# Minibinder variants against phage T3 S-adenosylmethionine lyase

The target is S-adenosylmethionine lyase from Enterobacteria phage T3.

Target sequence: MIFTKEPAHVFYVLVSAFRSNLCDEVNMSRHRHMVSTLRAAPGLYGSVESTDLTGCYREAISSAPTEEKTVRVRCKDKAQALNVARLACNEWEQDCVLVYKSQTHTAGLVYAKGIDGYKAERLPGSFQEVPKGAPLQGCFTIDEFGRRWQVQ

Starting binder sequence: NESIDRIKAFFRRPENRKKRRELRRLFRELKRAGKSDEEVAEATLKAMDDAYAEAGPEGGDLWLEFDDIASKPPSEQVAVLQEIV

The predicted pose of the binder on its target:
């Protein structure tokens, strides 16, 4: 991820089509379909910047993380970011998506279930690259270059 | 307009009185220092976002509501912020 020298007001949405109760083949089919849907309407969703991120959750340091294929969408404004959130929550049954505001280095979860609404919850701290070394606990993202990112 | 009303209501809650006074002091200091509307608005909005983050989720979900202020012309942003603080 490149978060320096960005224009003001850029939003990045980190979104997955994966579900933990589905097998890998079905999850990859869902991923490809979601990417195709996003790419078909860039005016609505923004630019699919990468399809090769890994969203991770590690419950305990001694545990292997659970992993899901994750897409980074570069959105020019709040409207595009919310459109991506609505797509993921309603068509791909995601509970929420992560939105990163590059201007302030803040990230939050956006819950967009339903036709007309959303809820946003800022995560305390800053979304930042974590130095290589110790294992991470909780939610983190591995970008397409192998760098690890977390709200700390 | 609903976003602005929610932000006003949050900072007018009694538990946020200290945060609101600190924001008002910052806003007035930037204006007195002769900062541009862009500089005043940017610094004040950042401080509001930080104060909101300190209040936690029970304080309200204002994080994306601040962007409705930030999308306005700078002079209009300053006018709205003056009413909030």
């Amino acid at each position: 991820m490149i978060f320096t020298k960005e224009p003001a007001h850029v939003f990045y949405v980190l979104v997955s089509a994966f579900r933990s109760n589905l097998c890998d083949e079905v999850n990859m089919s869902r991923h490809r379909h979601m990417v195709s849907t996003l790419r078909a309407a860039p005016g609505l969703y923004g630019s699919v910047e990468s399809t090769d991120l890994t969203g991770c959750y590690r419950e305990a340091i001694s545990s292997a993380p659970t992993e899901e294929k994750t897409v980074r969408v570069r959105c020019k404004d709040k409207a595009q970011a919310l459109n991506v959130a609505r797509l993921a929550c309603n068509e791909w049954e995601q509970d929420c998506v992560l939105v990163y505001k590059s201007q302030t280095h803040t990230a939050g979860l956006v819950y967009a279930k339903g036709i007309d609404g959303y809820k946003a919850e800022r995560l305390p701290g800053s979304f930042q690259e974590v130095p290589k070394g110790a294992p991470l606990q909780g939610c983190f993202t591995i970008d397409e270059f192998g760098r690890r990112w977390q709200v700390q | 307009n609903e976003s602005i009303d929610r932000i006003k209501a949050f900072f007018r809650r009694p538990e946020n009185r200290k945060k609101r006074r600190e924001l008002r002091r910052l806003f007035r200091e930037l204006k007195r220092a002769g900062k541009s509307d862009e500089e005043v608005a940017e610094a004040t909005l950042k401080a509001m976002d930080d104060a909101y983050a300190e209040a936690g989720p029970e304080g309200g979900d204002l994080w994306l509501e601040f962007d409705d202020i930030a999308s306005k012309p700078p002079s209009e942003q300053v006018a709205v912020l003056q009413e909030i603080v």

All structures and effects on binding described here are computational predictions, not measurements.

## Leu64Val

For the binder in complex with the target, Leu64Val is predicted to reduce affinity. In the starting design, Leu64 on helix 4 rests against the target's Lys78, Tyr118 and Ala120, and its backbone hydrogen-bonds to Lys78. The mutant cannot be placed reliably on the target, so its contacts are unknown. Valine is one carbon smaller and may not reach across this patch. The starting design remains the current lead.

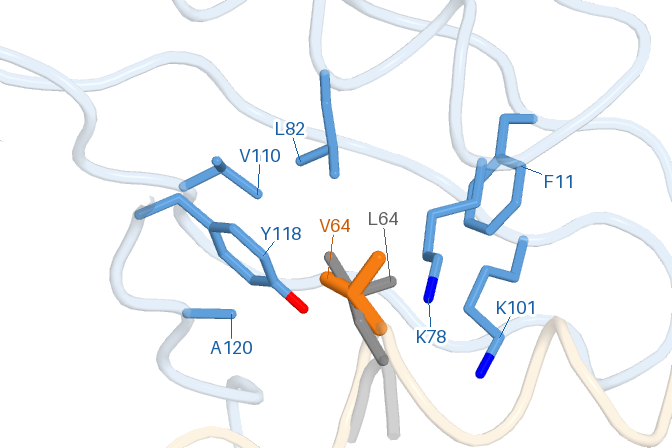
Leu64Val, with the old side chain in gray, the new one in orange and target residues, including Lys78, Tyr118 and Ala120, in blue. These views use one predicted model apiece and draw its polar contacts as dashes; the text counts only contacts that most of the models share.

## Leu64Ile

With Leu64Ile, predicted affinity holds steady. Isoleucine still meets the target's Lys78 and Ala120, trades Tyr118 for Phe11 and lacks the backbone hydrogen bond. Elsewhere, binder Glu38 and Glu42 gain salt bridges to target Lys5, while binder Trp63 and Asp67 lose polar links to target Lys101. Isoleucine branches like valine but is as large as leucine, which suggests that size matters more than branching here. The swap is not kept.

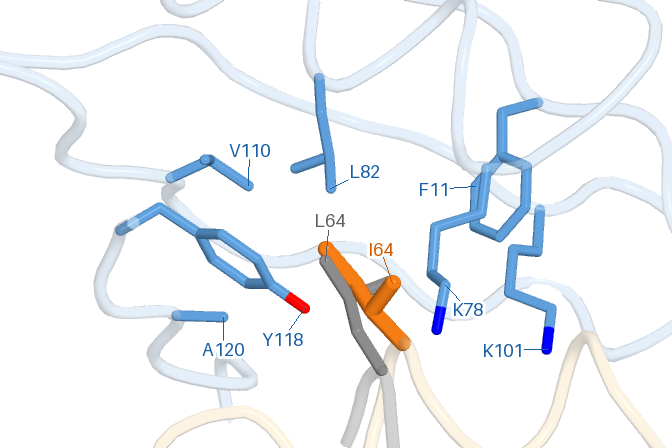
Leu64Ile among target residues Phe11, Lys78, Tyr118 and Ala120.

## Glu42Leu and Glu65Leu

Relative to the current lead, Glu42Leu with Glu65Leu leaves the modelled association about the same. On helix 3, Glu42 has no stable partner, whereas Leu42 lies against target Gln103. On helix 4, Glu65 hydrogen-bonds to target Tyr118, which the nonpolar Leu65 only grazes. Binder Asp49 also gains contacts with target Lys101, Thr104 and Thr106, while binder Leu64 stops packing against target Lys78. Gains and losses may cancel, and neither swap is carried forward.

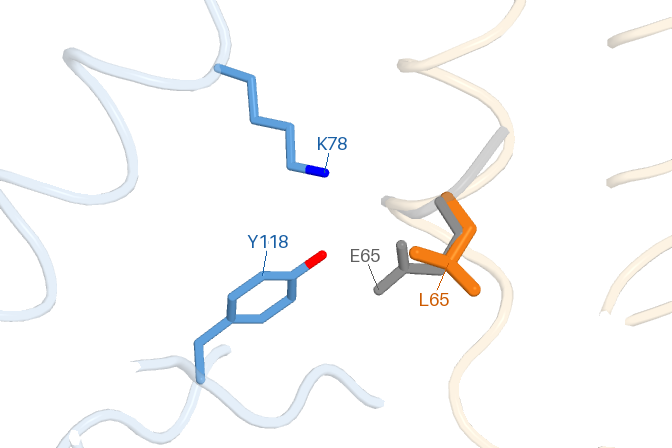
Glu65Leu beside target Lys78 and Tyr118.

## Tyr52Phe and Asp61Glu

After Tyr52Phe and Asp61Glu, computed affinity stands above that of the current lead. Tyr52 on helix 3 makes no lasting contact, and phenylalanine, lacking the hydroxyl, just brushes target Arg122. On helix 4, Asp61 sits against target Ala120, while the longer Glu61 meets target Tyr118.

The whole binder also shifts. Its Lys46 settles against target Thr104 and Thr106, though near the like charge of Arg122. Binder Leu64 loses its hold on target Ala120 and its backbone bond to Lys78, and binder Glu65 loses its bond to target Tyr118. The new pose may fit better overall, but neither swap can be credited alone. Both enter the current lead.

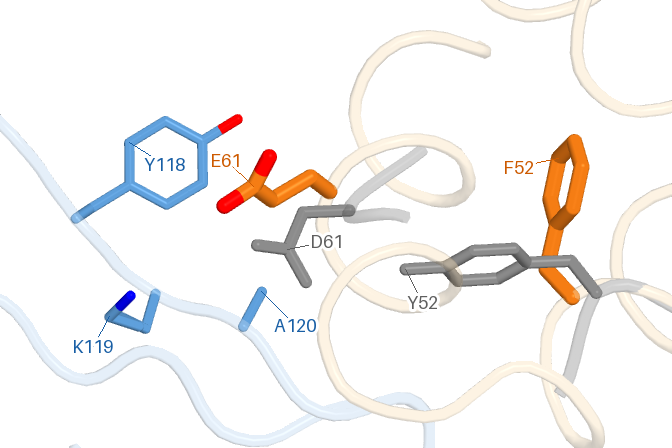
Asp61Glu and Tyr52Phe, with the old binder laid onto the new pose, near target Tyr118, Lys119 and Ala120.

## Ala70Gly

For the Ala70Gly mutant, binding is expected to improve. Ala70 on helix 4 touches target His9 and hydrogen-bonds to it through the backbone. Glycine only skims the target's loop residues His9 and Gln103, and binder Phe66 eases away from target Lys101. These thinner contacts do not explain the gain, especially as glycine usually destabilizes a helix. Gly70 joins the current lead.

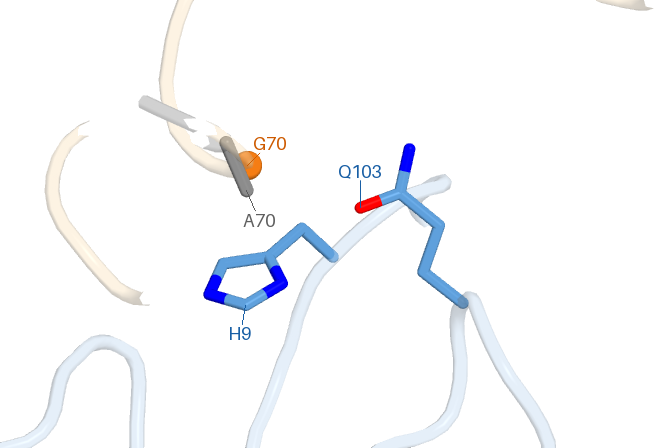
Ala70Gly with target His9 and Gln103.

## Lys46Ser

Judged against the current lead, the Lys46Ser mutant's predicted hold on the target is looser. Lys46 on helix 3 lies along target Thr104 and Thr106, whereas serine scarcely reaches Thr104. Binder Ala53 also loses target Pro124, although other contacts appear, including a salt bridge from binder Glu42 to target Lys5. The packing of lysine's long chain seems to be worth more than relief from the positive charge of target Arg122. Lys46 stays.

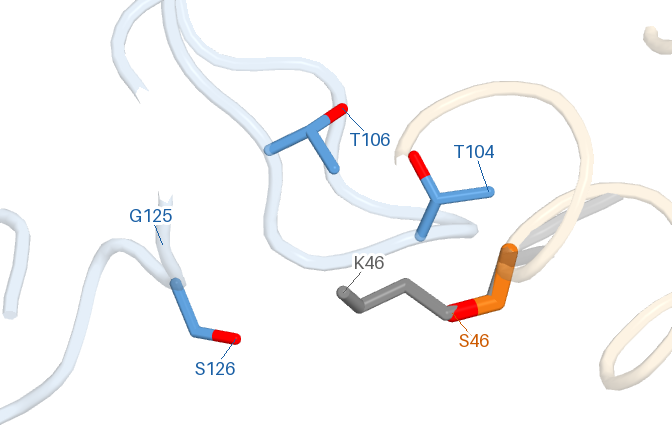
Lys46Ser near target Thr104, Thr106, Gly125 and Ser126.

## Phe66Ser

In the modelled complex, Phe66Ser is an affinity-enhancing change. Phe66 on helix 4 makes only glancing contact with target Lys101, while serine hydrogen-bonds to it. A small hydroxyl group plausibly suits this lysine's charged tip better than a bulky ring does. Binder Asp68 also gains a salt bridge to target Lys78, as binder Leu64 loses contact with Lys78 and Leu82 on that target helix. This mutant becomes the current lead.

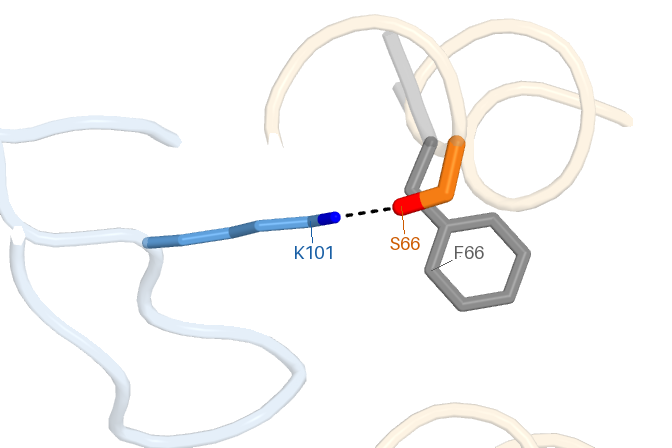
Phe66Ser next to target Lys101.

## Asp67Glu

When the binder is modified by Asp67Glu, its computed affinity is essentially unchanged. Asp67 on helix 4 nestles against target His9, Phe11 and Lys78, hydrogen-bonding to His9 and to the backbone of Lys78. Glutamate keeps the Phe11 and Lys78 contacts and exchanges His9 for target Asp77, while the backbone of binder Gly70 picks up a bond to His9. Either acid apparently serves, and Asp67 is retained.

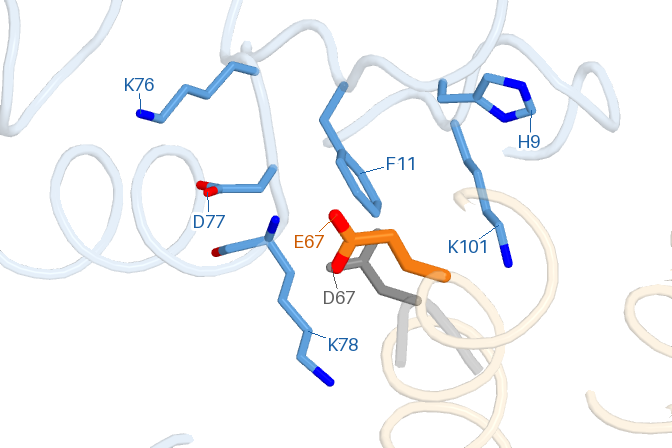
Asp67Glu among target His9, Phe11, Asp77 and Lys78.

## Pro57Phe and Gln77Leu

Compared with the current lead, Pro57Phe with Gln77Leu does not appreciably alter the predicted association. Pro57 on helix 4 hardly reaches target Ala120, whereas phenylalanine spreads over target Tyr111, Lys119 and Glu121. On helix 5, Gln77 hydrogen-bonds to target Gln103, and leucine finds no regular partner. Among other changes, binder Asp67 loses its hydrogen bonds to the target, while binder Gly70 gains backbone bonds to target His9 and Gln103. New packing may offset lost polar contacts, but the swaps' effects cannot be separated. Neither is kept.

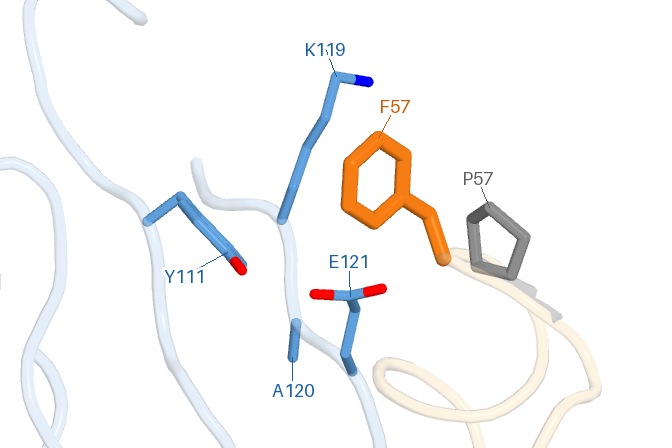
Pro57Phe with target Tyr111, Lys119, Ala120 and Glu121.

## Ser66Thr

Predicted affinity after Ser66Thr stands above that of the current lead. Both side chains hydrogen-bond to target Lys101. Binder Leu64 regains target Lys78 and binder Asp67 meets target Asp77, while binder Trp63 loses its backbone bond to Lys101 and binder Asp68 its salt bridge to Lys78. Threonine's extra methyl group may adjust how helix 4 sits while preserving the hydroxyl contact. Thr66 is carried forward.

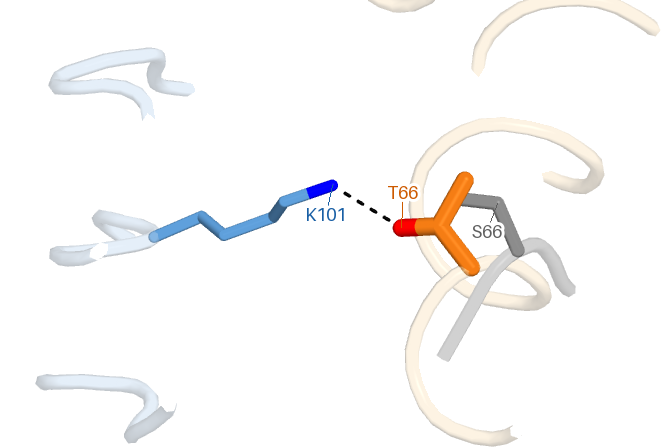
Ser66Thr beside target Lys101.

## Asp67Tyr

For the Asp67Tyr mutant, binding is expected to deteriorate. Asp67 hydrogen-bonds to target His9 and the backbone of Lys78. Tyrosine lies against target His9, Phe11 and Asp77 but bonds to the backbone of Lys76 instead, and both it and binder Leu64 lose contact with Lys78. New hydrogen bonds elsewhere do not appear to compensate. Since glutamate is tolerated, a carboxylate that engages the Lys78 backbone is probably what suits this site. The current lead keeps Asp67.

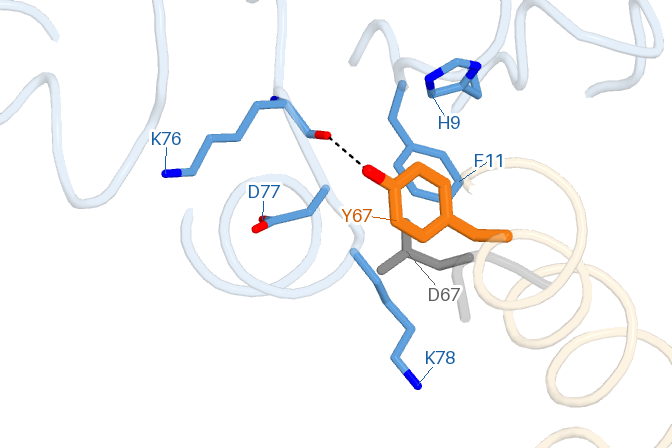
Asp67Tyr among target His9, Phe11, Lys76, Asp77 and Lys78.

## Asp49Tyr

Judged against the current lead, the Asp49Tyr mutant's modelled hold is far looser. Asp49 on helix 3 forms a salt bridge with target Lys101, hydrogen bonds with Thr104 and Thr106, and a backbone bond with Arg122. Tyrosine covers Lys101 and both threonines, but its only hydrogen bond is to Lys101. Despite some new contacts elsewhere, binder Ala53, Glu61 and Asp67 lose links to target Arg122, Tyr118 and His9, respectively. A large neutral ring seemingly cannot replace a compact charge in this polar network. Asp49 stays.

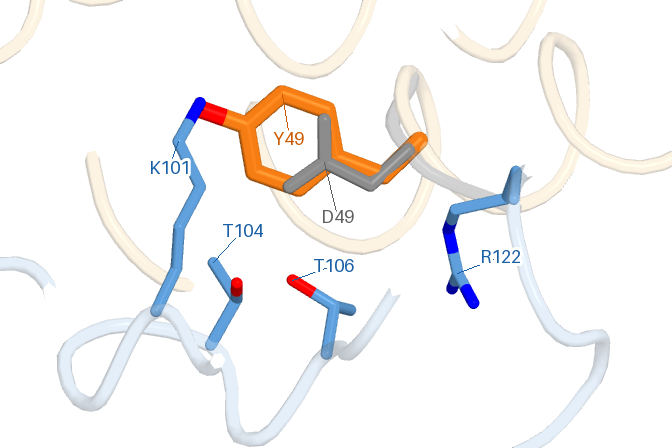
Asp49Tyr with target Lys101, Thr104, Thr106 and Arg122.

## Gly70Ser

Gly70Ser is computed to be an affinity-neutral change. Where glycine only skims the target, serine leans on His9 and hydrogen-bonds to Gln103, and binder Glu38 gains a salt bridge to target Lys5. Because serine matches glycine, small size alone cannot explain glycine's advantage over alanine. Perhaps the hydroxyl's bond repays the cost of fitting in a side chain. Gly70 is retained.

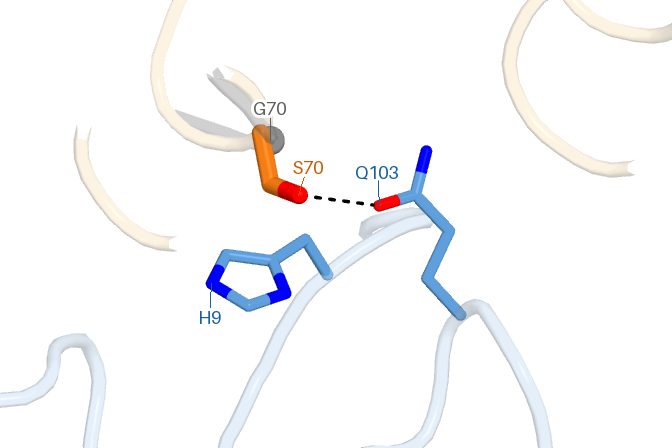
Gly70Ser near target His9 and Gln103.

## Pro57Val

With Pro57Val, the binder's predicted affinity holds steady. Proline's faint contact with target Ala120 gives way to valine resting on target Lys119. Together with the Phe57 double mutant, this suggests that extra packing here adds little. The swap is not adopted.

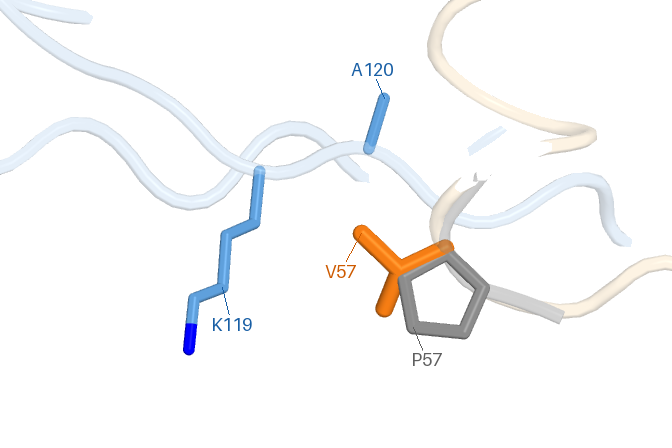
Pro57Val beside target Lys119 and Ala120.

## The final design: Tyr52Phe, Asp61Glu, Phe66Thr and Ala70Gly

The best design of the series is the one reached with Ser66Thr, and its predicted binding is far better than that of the start.

Final binder sequence: NESIDRIKAFFRRPENRKKRRELRRLFRELKRAGKSDEEVAEATLKAMDDAFAEAGPEGGELWLETDDIGSKPPSEQVAVLQEIV

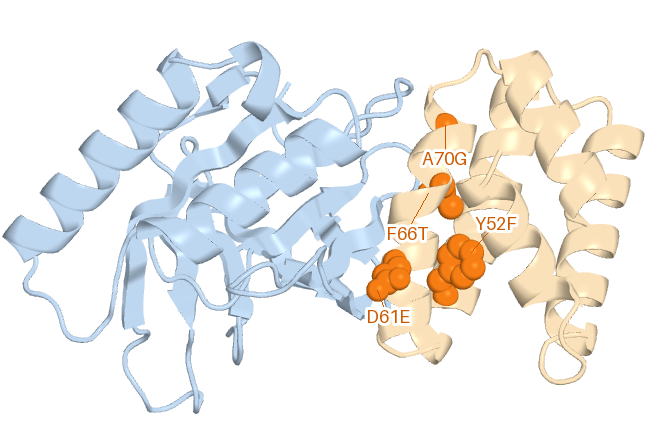
The final complex, with the target in pale blue, the binder in pale orange and the side chains that differ from the start as orange spheres.

## What this target wants from a binder

The predictions favor an interface carried by binder helices 3 and 4. In the confidently modelled final complex, binder Trp63 lies across target Val99, Lys101, Thr106, Ala107, Gly108 and Arg122, although no mutant tests its replacement. Beside it, position 64 does best with a hydrophobic side chain the size of leucine or isoleucine, facing target Phe11 and Lys78.

Around this core, the preferred binder residues are mostly polar: aspartate at 49 for target Lys101, Thr104 and Thr106; a long lysine at 46 along the same threonines; a small hydroxyl residue at 66, preferably threonine, for Lys101; and an acid at 67 for the backbone of target Lys78. Glycine or serine suits position 70, Phe52 and Glu61 are supported only as a pair, and position 57 appears tolerant.

The predictions argue against shortening the side chains at binder positions 46 and 64, and against bulky aromatic rings at 66, 67 and, above all, 49.